Replacing residues in a minibinder against a bacterial kinase

The target is a kinase from bacteria, possibly one domain of it: MLYIFSGLPATGKSTLSSMLARELRAVYLRVDVVEQAMRDAGAKVDGPEGYIVCYALASQNLRLGLNVIADTVNPIPITREAWRNAAESVKAPFVEIEVVCSDQNEHRQRVETRAVDIPGLVFPAWEQVIHREYDAWDRDRIVIDTAHQTAADSFEQLCQQLEGVRGQIS
The binder is a minibinder of 65 residues, and the starting design reads: MEEGMSPEELRKYKRKERRKLVEEYFEKIKRIKEAGDDDDDDEERDEKIRKLLLEMMFRYFQIQV

Structure prediction before any mutation:
Amino acid sequence: MLYIFSGLPATGKSTLSSMLARELRAVYLRVDVVEQAMRDAGAKVDGPEGYIVCYALASQNLRLGLNVIADTVNPIPITREAWRNAAESVKAPFVEIEVVCSDQNEHRQRVETRAVDIPGLVFPAWEQVIHREYDAWDRDRIVIDTAHQTAADSFEQLCQQLEGVRGQIS
Amino acid sequence: MEEGMSPEELRKYKRKERRKLVEEYFEKIKRIKEAGDDDDDDEERDEKIRKLLLEMMFRYFQIQV
């Protein structure tokens, strides 16, 4: 199964996606990691290159019967359709998960206090986060709101909603 | 057109151009999906869709915002 995480920076998306990857022992594809590795290798990354690499790796690992976690902002209909296509093209199931932080003050504090976890990555400022292109969703998905709760609480809610989806697929 | 635009106005204009591009490509993808069959043609359909998605993504990022 492909687990497609979406959300703005600092919503708790990478925390939840990495927790799920550990629980499932899944392949973990983080677009920011791929893009930084490409830059470290001397490539110029100013387009969709990180997404394109991750789509190919997702399809290949799904074809092997492995679970795959995609950790990405996923801001626009193009990137969202391409993640679905990566699963559909190999007849693998997928689930779409949006992570939000509905308390703007809490979200801002997370952005402004965020530690660097990818060497060389520059984190966006609050103004860049709130003005980032992120289209409204026009389809059903799992929505996890991380405001006013712990990561453990958010993860428990995610697992509960995933239980329902996995039961329908299997 | 760019002359006299604030930085915010220019960003909104370029985002509108991006949205127009996306609408054009998703209409093409929708037509391919509606014409699809349940057999081996599904693999050819999926490859057509994949190529359109790649083309759209490269054109989208050429519109600098």
Every structure and every binding outcome described here is computed; none has been measured in a laboratory.

Q: Is binding lost when Ile49 to Val and Gln64 to Ser are made together in the template, the best design so far?
A: No, predicted binding is preserved, and the template stays as it is. Both residues sit on the binder's second helix. Ile49 only grazes the target's Asn85, and Val49 does the same. Gln64 has no lasting contact with the target, and neither does Ser64. With so little touching at either position, there is probably little to lose.

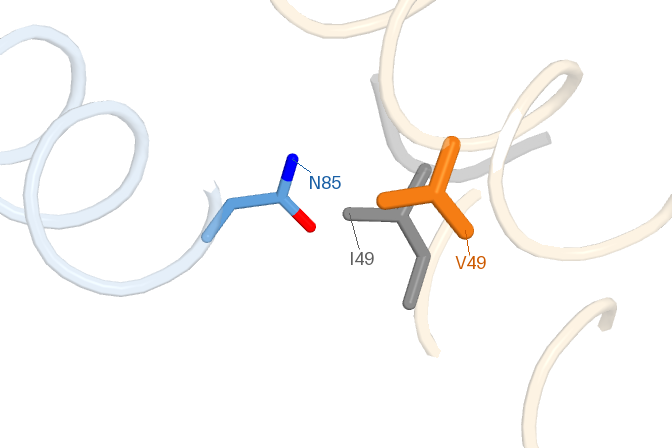
Close-up of Ile49 to Val near the target's Asn85, with the old side chain in gray, the new one in orange and the target's residues in blue. These views use one predicted model apiece and draw its polar contacts as dashes; the text goes by what most predictions agree on, which may be fewer bonds.

Q: Describe how the variant with Tyr60 to Val and Phe61 to Leu binds the target compared with the template.
A: It is predicted to bind more weakly, so neither replacement is kept. In the template, near the end of helix 2, Tyr60 lies against the target's Ile76 and Ile78 and hydrogen-bonds to its Glu133, while Phe61 rests on the target's Gly47 and Pro48. The variant can't be placed reliably on the target, so its new contacts can't be read. A likely reason is the loss of two aromatic rings, and with Tyr60 a polar group, but the pair doesn't show which loss matters more.

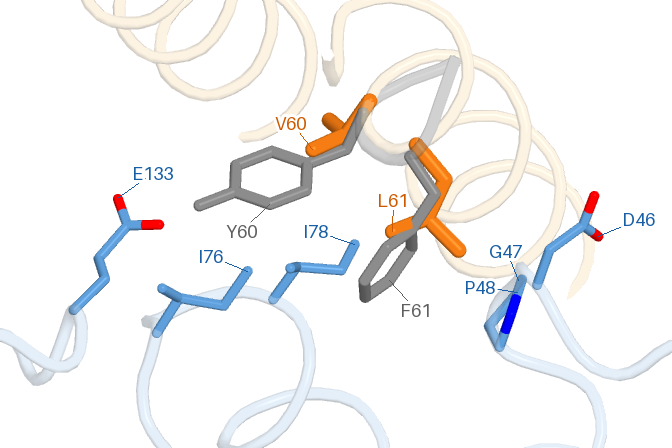
Close-up of Tyr60 to Val and Phe61 to Leu, with the target's Asp46, Gly47, Pro48, Ile76, Ile78 and Glu133.

Q: Answer with up, down, or flat: how does the variant with Arg18 to Met and Leu53 to Tyr affect binding?
A: Flat, by prediction, and the template is unchanged. On helix 1, Arg18 forms a salt bridge with the target's Glu133; Met18 still lies against that residue but has no charge to pair with it. On helix 2, Leu53 packs against the target's Glu81, Ala82 and Asn85. Tyr53 keeps all three contacts, and its side chain adds a hydrogen bond to the backbone of Glu81. Elsewhere, Tyr60 loses its hydrogen bond to Glu133. The gains and losses may offset each other, though the pair can't prove it.

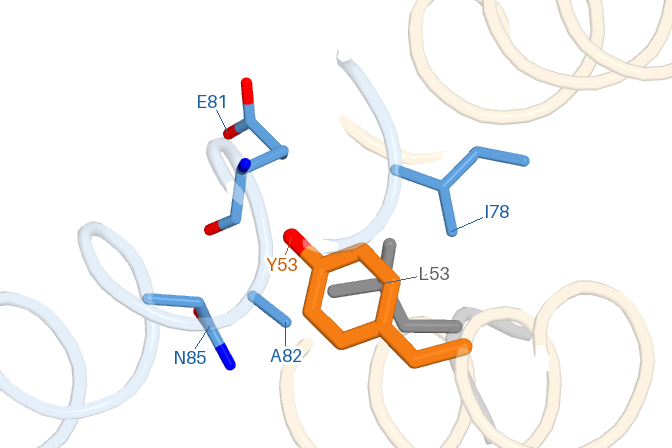
Close-up of Leu53 to Tyr, with the target's Ile78, Glu81, Ala82 and Asn85.

Q: With respect to the target, would you kindly let me know whether the Lys33 to Arg variant is predicted to be an improvement on the template?
A: No, it is predicted to be roughly equal, and Lys33 stays. This helix 1 residue forms a salt bridge with the target's Glu81, and Arg33 forms the same one. Both side chains are positively charged, which probably explains why the exchange changes so little.

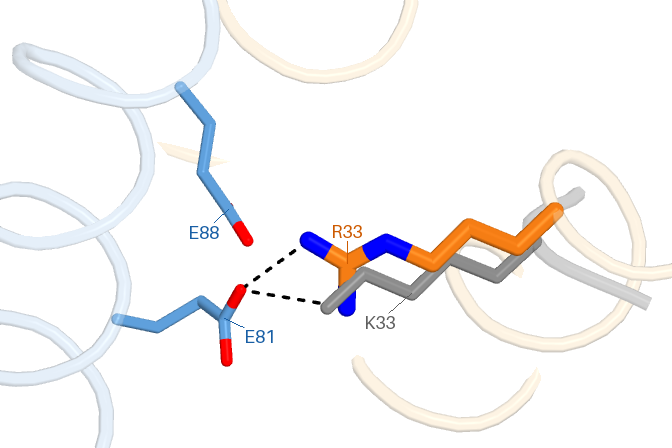
Close-up of Lys33 to Arg, with the target's Glu81 and Glu88.

Q: What does the pair Tyr60 to Arg and Phe61 to Leu do to binding?
A: It weakens predicted binding by a large margin, and the template keeps both aromatics. Tyr60 begins with its ring against the target's Ile76 and Ile78 and a hydrogen bond to Glu133; Phe61 begins against Gly47 and Pro48. Once again the variant has no dependable placement, so the new contacts are unknown. Arg60 could in principle pair with Glu133, but a charged side chain is a poor match for two isoleucines, which may be part of the trouble.

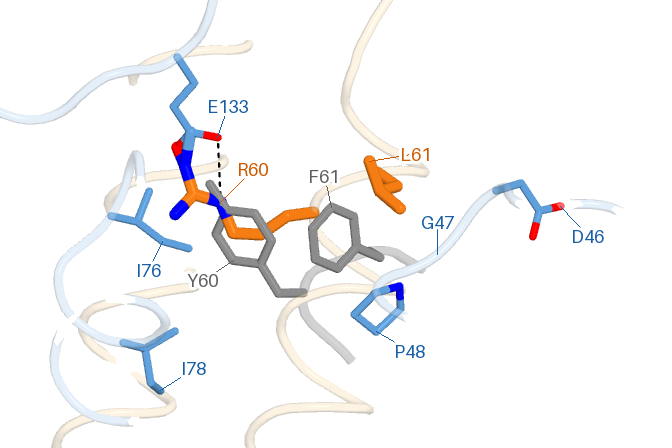
Close-up of Tyr60 to Arg and Phe61 to Leu, with the target's Asp46, Gly47, Pro48, Ile76, Ile78 and Glu133.

Q: Is binding lost with Asp46 to Glu and Met57 to Leu?
A: No, it is predicted to hold, and the template carries on unchanged. At the start of helix 2, Asp46 touches the target's Ser89. Glu46 keeps that contact and gains a hydrogen bond to Asn85, but its negative charge comes close to the target's Glu88. Further along the helix, Met57 lies against Pro48, Tyr55 and Ile78; Leu57 keeps Pro48 and Ile78 and gives up Tyr55. Leucine is also greasy and flexible, so it probably fills much of the same role.

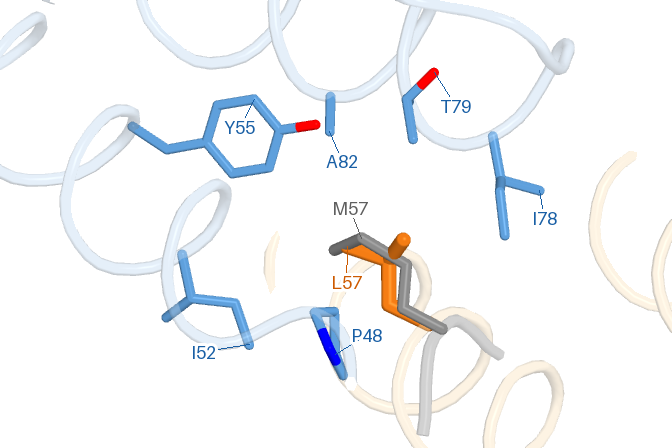
Close-up of Met57 to Leu, with the target's Pro48, Ile52, Tyr55, Ile78, Thr79 and Ala82.

Q: Describe how the Leu54 to Ile variant binds the target compared with the template.
A: It is predicted to bind more tightly, and Ile54 becomes part of the template. Residue 54 sits on helix 2 against the target's Ile52, and that contact is there both before and after. The two side chains are equally greasy and differ only in shape, so a better fit is possible, but the listed contacts don't explain the gain.

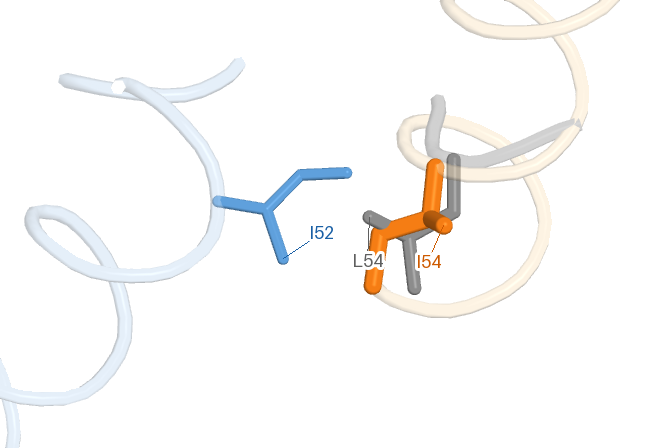
Close-up of Leu54 to Ile, with the target's Ile52.

Q: Answer with up, down, or flat: how does the Leu53 to Val variant affect binding?
A: Down, by prediction, so Leu53 stays. Leu53 reaches the target's Glu81, Ala82 and Asn85, whereas Val53 keeps only Ala82. Binder residues Val22 and Tyr60 also lose their contact with the target's Ile78, although Met57 picks up Tyr51. This is a single replacement, so the drop belongs to it; the shorter side chain probably covers too little of the surface.

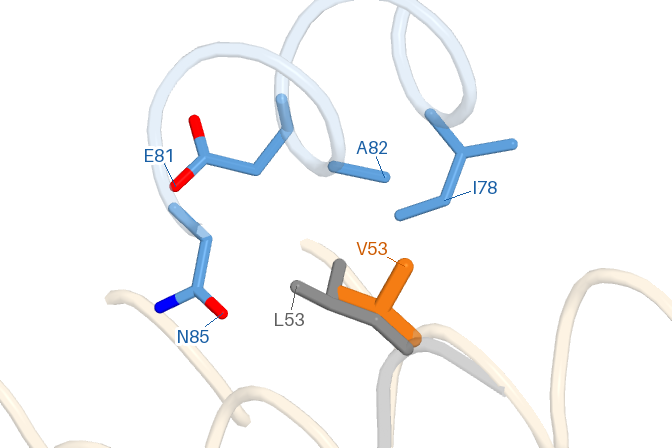
Close-up of Leu53 to Val, with the target's Ile78, Glu81, Ala82 and Asn85.

Q: With respect to the target, would you kindly let me know whether the variant with Lys33 to Phe and Leu53 to Ala is predicted to be an improvement on the template?
A: No, it is predicted to be a step backward, and neither replacement is kept. Lys33 gives up its salt bridge with the target's Glu81, and Phe33 finds no lasting contact in its place. Leu53 loses Glu81, Ala82 and Asn85, leaving Ala53 with only a faint touch on Ile78. The whole binder also shifts on the target. Losing a charge pair and a greasy contact together would plausibly hurt, but the shares can't be separated.

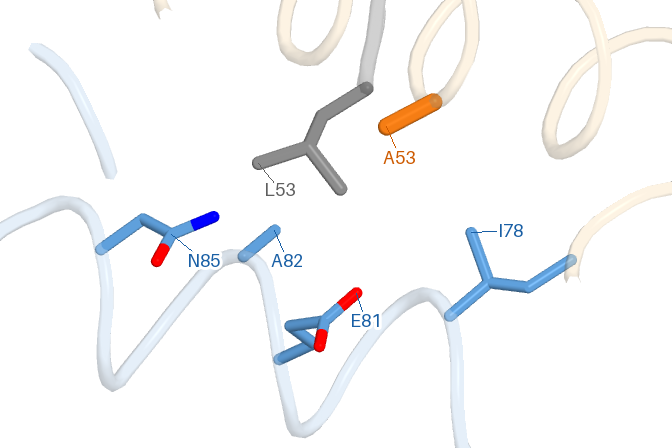
Close-up of Leu53 to Ala, with the target's Ile78, Glu81, Ala82 and Asn85.

Q: What does the pair Asp46 to Glu and Met57 to Phe do to binding?
A: It weakens predicted binding severely, and the template is left alone. Asp46 starts out against the target's Ser89, and Met57 against Pro48, Tyr55 and Ile78. The variant can't be placed with confidence, so no new contacts can be described. Glu46 is tolerated when it comes with Leu57, which points to Phe57 as the likelier culprit; a bulky, stiff ring may not fit where flexible methionine does.

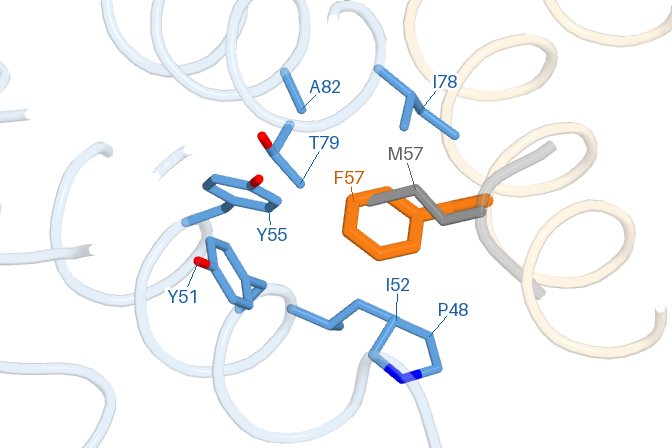
Close-up of Met57 to Phe, with the target's Pro48, Tyr51, Ile52, Tyr55, Ile78, Thr79 and Ala82.

Q: Is binding lost with Phe61 to Asn?
A: No, it is predicted to stay about level, and Phe61 remains in the template. The ring of Phe61 rests on the target's Gly47 and Pro48. Asn61 gives up that packing, but its side chain hydrogen-bonds to the backbone of the target's Asp46. The new polar contact may make up for the lost greasy one.

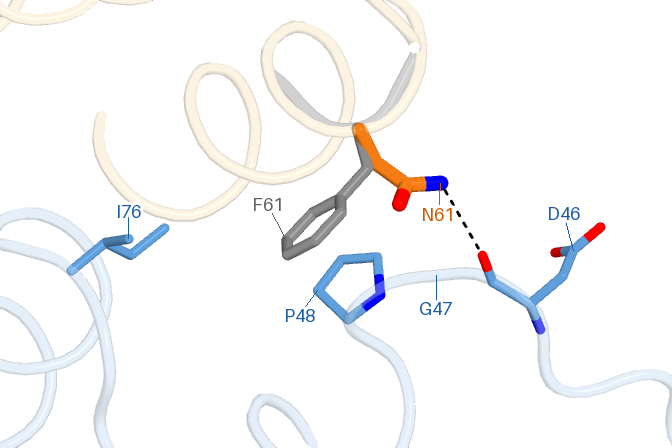
Close-up of Phe61 to Asn, with the target's Asp46, Gly47, Pro48 and Ile76.

Q: Describe how the variant with Arg50 to Glu and Phe61 to Leu binds the target compared with the template.
A: It is predicted to bind more weakly, and both replacements are dropped. Both positions are on helix 2. Residue 50 merely brushes the target's Asn85 before and after, despite its reversed charge, and Leu61 still packs against Gly47 and Pro48 as Phe61 does. The contacts therefore don't explain the decline, and the pair doesn't say which replacement causes it.

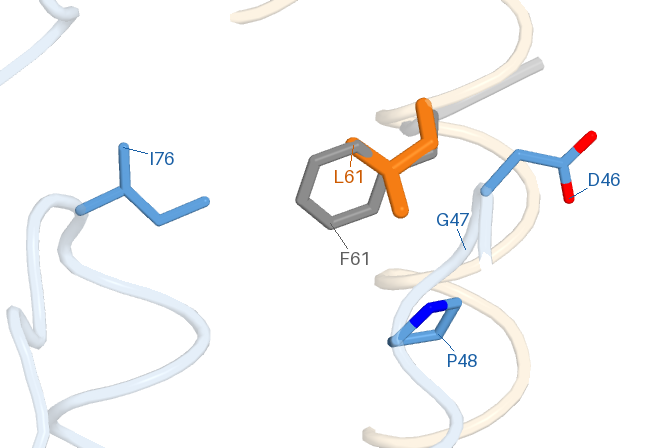
Close-up of Phe61 to Leu, with the target's Asp46, Gly47, Pro48 and Ile76.

Q: Answer with up, down, or flat: how does the variant with Ile54 to Val and Tyr60 to Trp affect binding?
A: Flat, by prediction, so the template keeps Ile54 and Tyr60. The smaller Val54 hardly reaches the target's Ile52. Trp60 stays against Ile76 and Ile78 and also packs on Glu133, but without tyrosine's hydrogen bond to that residue. Keeping a large aromatic at position 60 probably preserves most of what matters there.

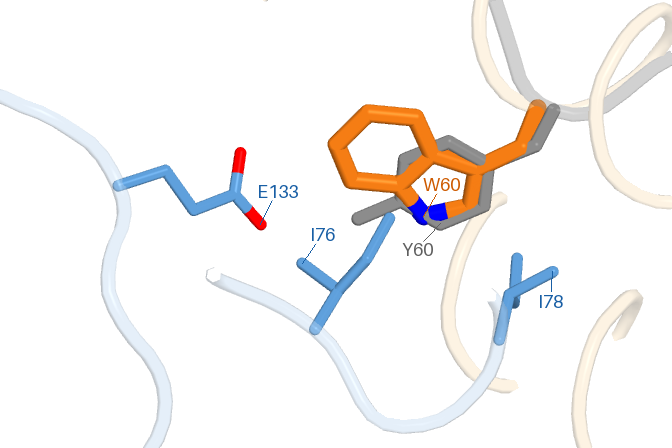
Close-up of Tyr60 to Trp, with the target's Ile76, Ile78 and Glu133.

Q: With respect to the target, would you kindly let me know whether the Asp41 to Ser variant is predicted to be an improvement on the template?
A: No, it is predicted to be roughly equal, and Asp41 stays. This residue lies in the loop between the binder's two helices, and neither Asp41 nor Ser41 has a lasting contact with the target. Removing a charge this far from the interface would be expected to matter little.

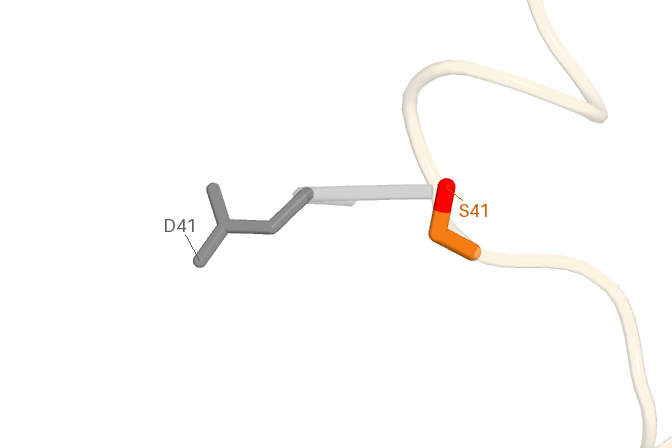
Close-up of Asp41 to Ser, with the old binder laid onto the new pose and no target residue near enough to be drawn.

Q: What does the pair Lys33 to Met and Met56 to Phe do to binding?
A: It weakens predicted binding, and the template doesn't change. Met33 has no charge, so the salt bridge with the target's Glu81 disappears and no lasting contact replaces it. On helix 2, Met56 packs against Ile78, while Phe56 only skims it. Binder residue Tyr25 gains contacts with Ile78 and Glu81, but Phe26 loses Glu81 and Tyr60 loses Ile78. The lost charge pair is a plausible cause, though Phe56 may share the blame.

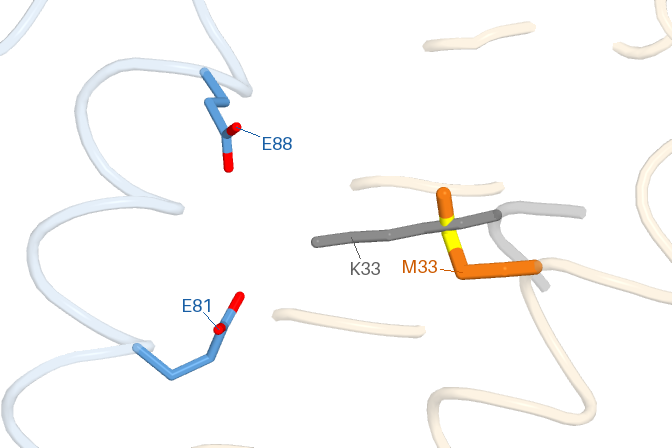
Close-up of Lys33 to Met, with the target's Glu81 and Glu88.

Q: Is binding lost with Arg18 to Lys and Met56 to Ala?
A: No, it is gained, and by a large predicted margin; Lys18 and Ala56 both join the template. Lys18 keeps the salt bridge with the target's Glu133, as its like charge would suggest. Ala56, though much smaller than methionine, still touches Ile78. Nearby, Val22 now also reaches Pro77, and Met57 reaches Thr79. The smaller residue 56 may let its neighbors settle closer, but the two replacements aren't tested apart.

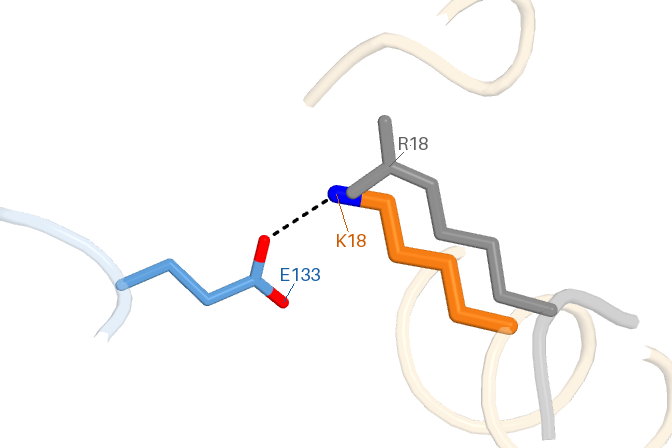
Close-up of Arg18 to Lys, with the target's Glu133.

Q: Describe how the variant with Asp46 to Phe and Gln64 to Ser binds the target compared with the template.
A: It is predicted to bind more tightly, and both replacements are carried forward. Asp46 touches only the target's Ser89. Phe46 packs on Ser89 and Glu88, and its backbone hydrogen-bonds to Asn85. Ser64 just grazes Glu133. Binder residue Ile49 now packs on Asn85, while Phe61 trades the target's Pro48 for its Asp46. Swapping a negative charge near Glu88 for a broad ring probably helps, though Ser64 can't be ruled out as a contributor.

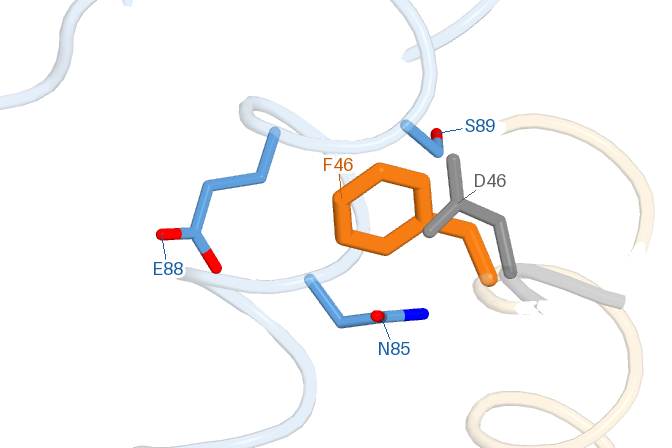
Close-up of Asp46 to Phe, with the target's Asn85, Glu88 and Ser89.

The best design overall is this last variant, predicted to bind far better than the starting design. It carries Lys18, Phe46, Ile54, Ala56 and Ser64: MEEGMSPEELRKYKRKEKRKLVEEYFEKIKRIKEAGDDDDDDEERFEKIRKLLIEAMFRYFQISV

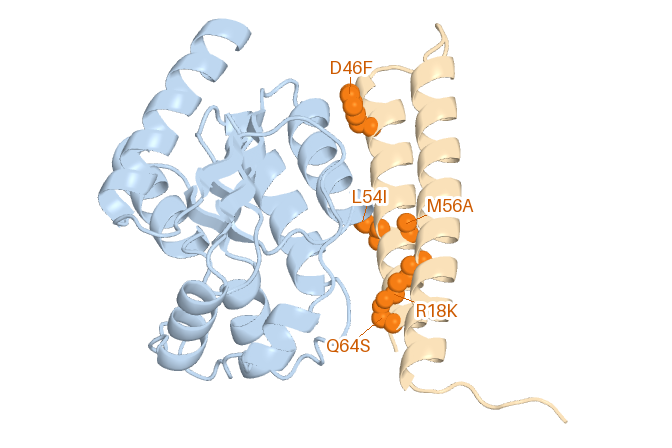
The whole final complex, with the target in pale blue, the binder in pale orange and the side chains that differ from the start as orange spheres.

What does this target want from a binder? The predictions favor a greasy center edged with positive charge. Val22 and Phe26 lie against the target's Pro77 and Ile78, but neither is ever replaced, so their importance is inferred from contacts alone. Position 53 favors a side chain long enough to span Glu81, Ala82 and Asn85: leucine does this, and tyrosine is tolerated alongside Met18, but valine falls short. Position 54 favors isoleucine over leucine, and position 57 a flexible greasy residue such as methionine, with leucine apparently acceptable.

Position 60 favors a large aromatic, tyrosine or tryptophan, against Ile76, Ile78 and Glu133. Position 33 favors a positive charge facing Glu81, and lysine and arginine serve equally well. Position 18 favors lysine facing Glu133, but tolerates methionine in one pairing. Small Ala56 and broad Phe46 both appear in improved designs, each alongside a second replacement, so their credit stays provisional.

The predictions advise against uncharged residues at 33, shortened ones at 53, and valine or arginine at 60, and they raise doubts about phenylalanine at 56 or 57. Leucine at 61 appears only in weaker pairs, so it is suspect but unproven, while asparagine there holds level. Replacements that scarcely touch the target, such as Ser41, change little.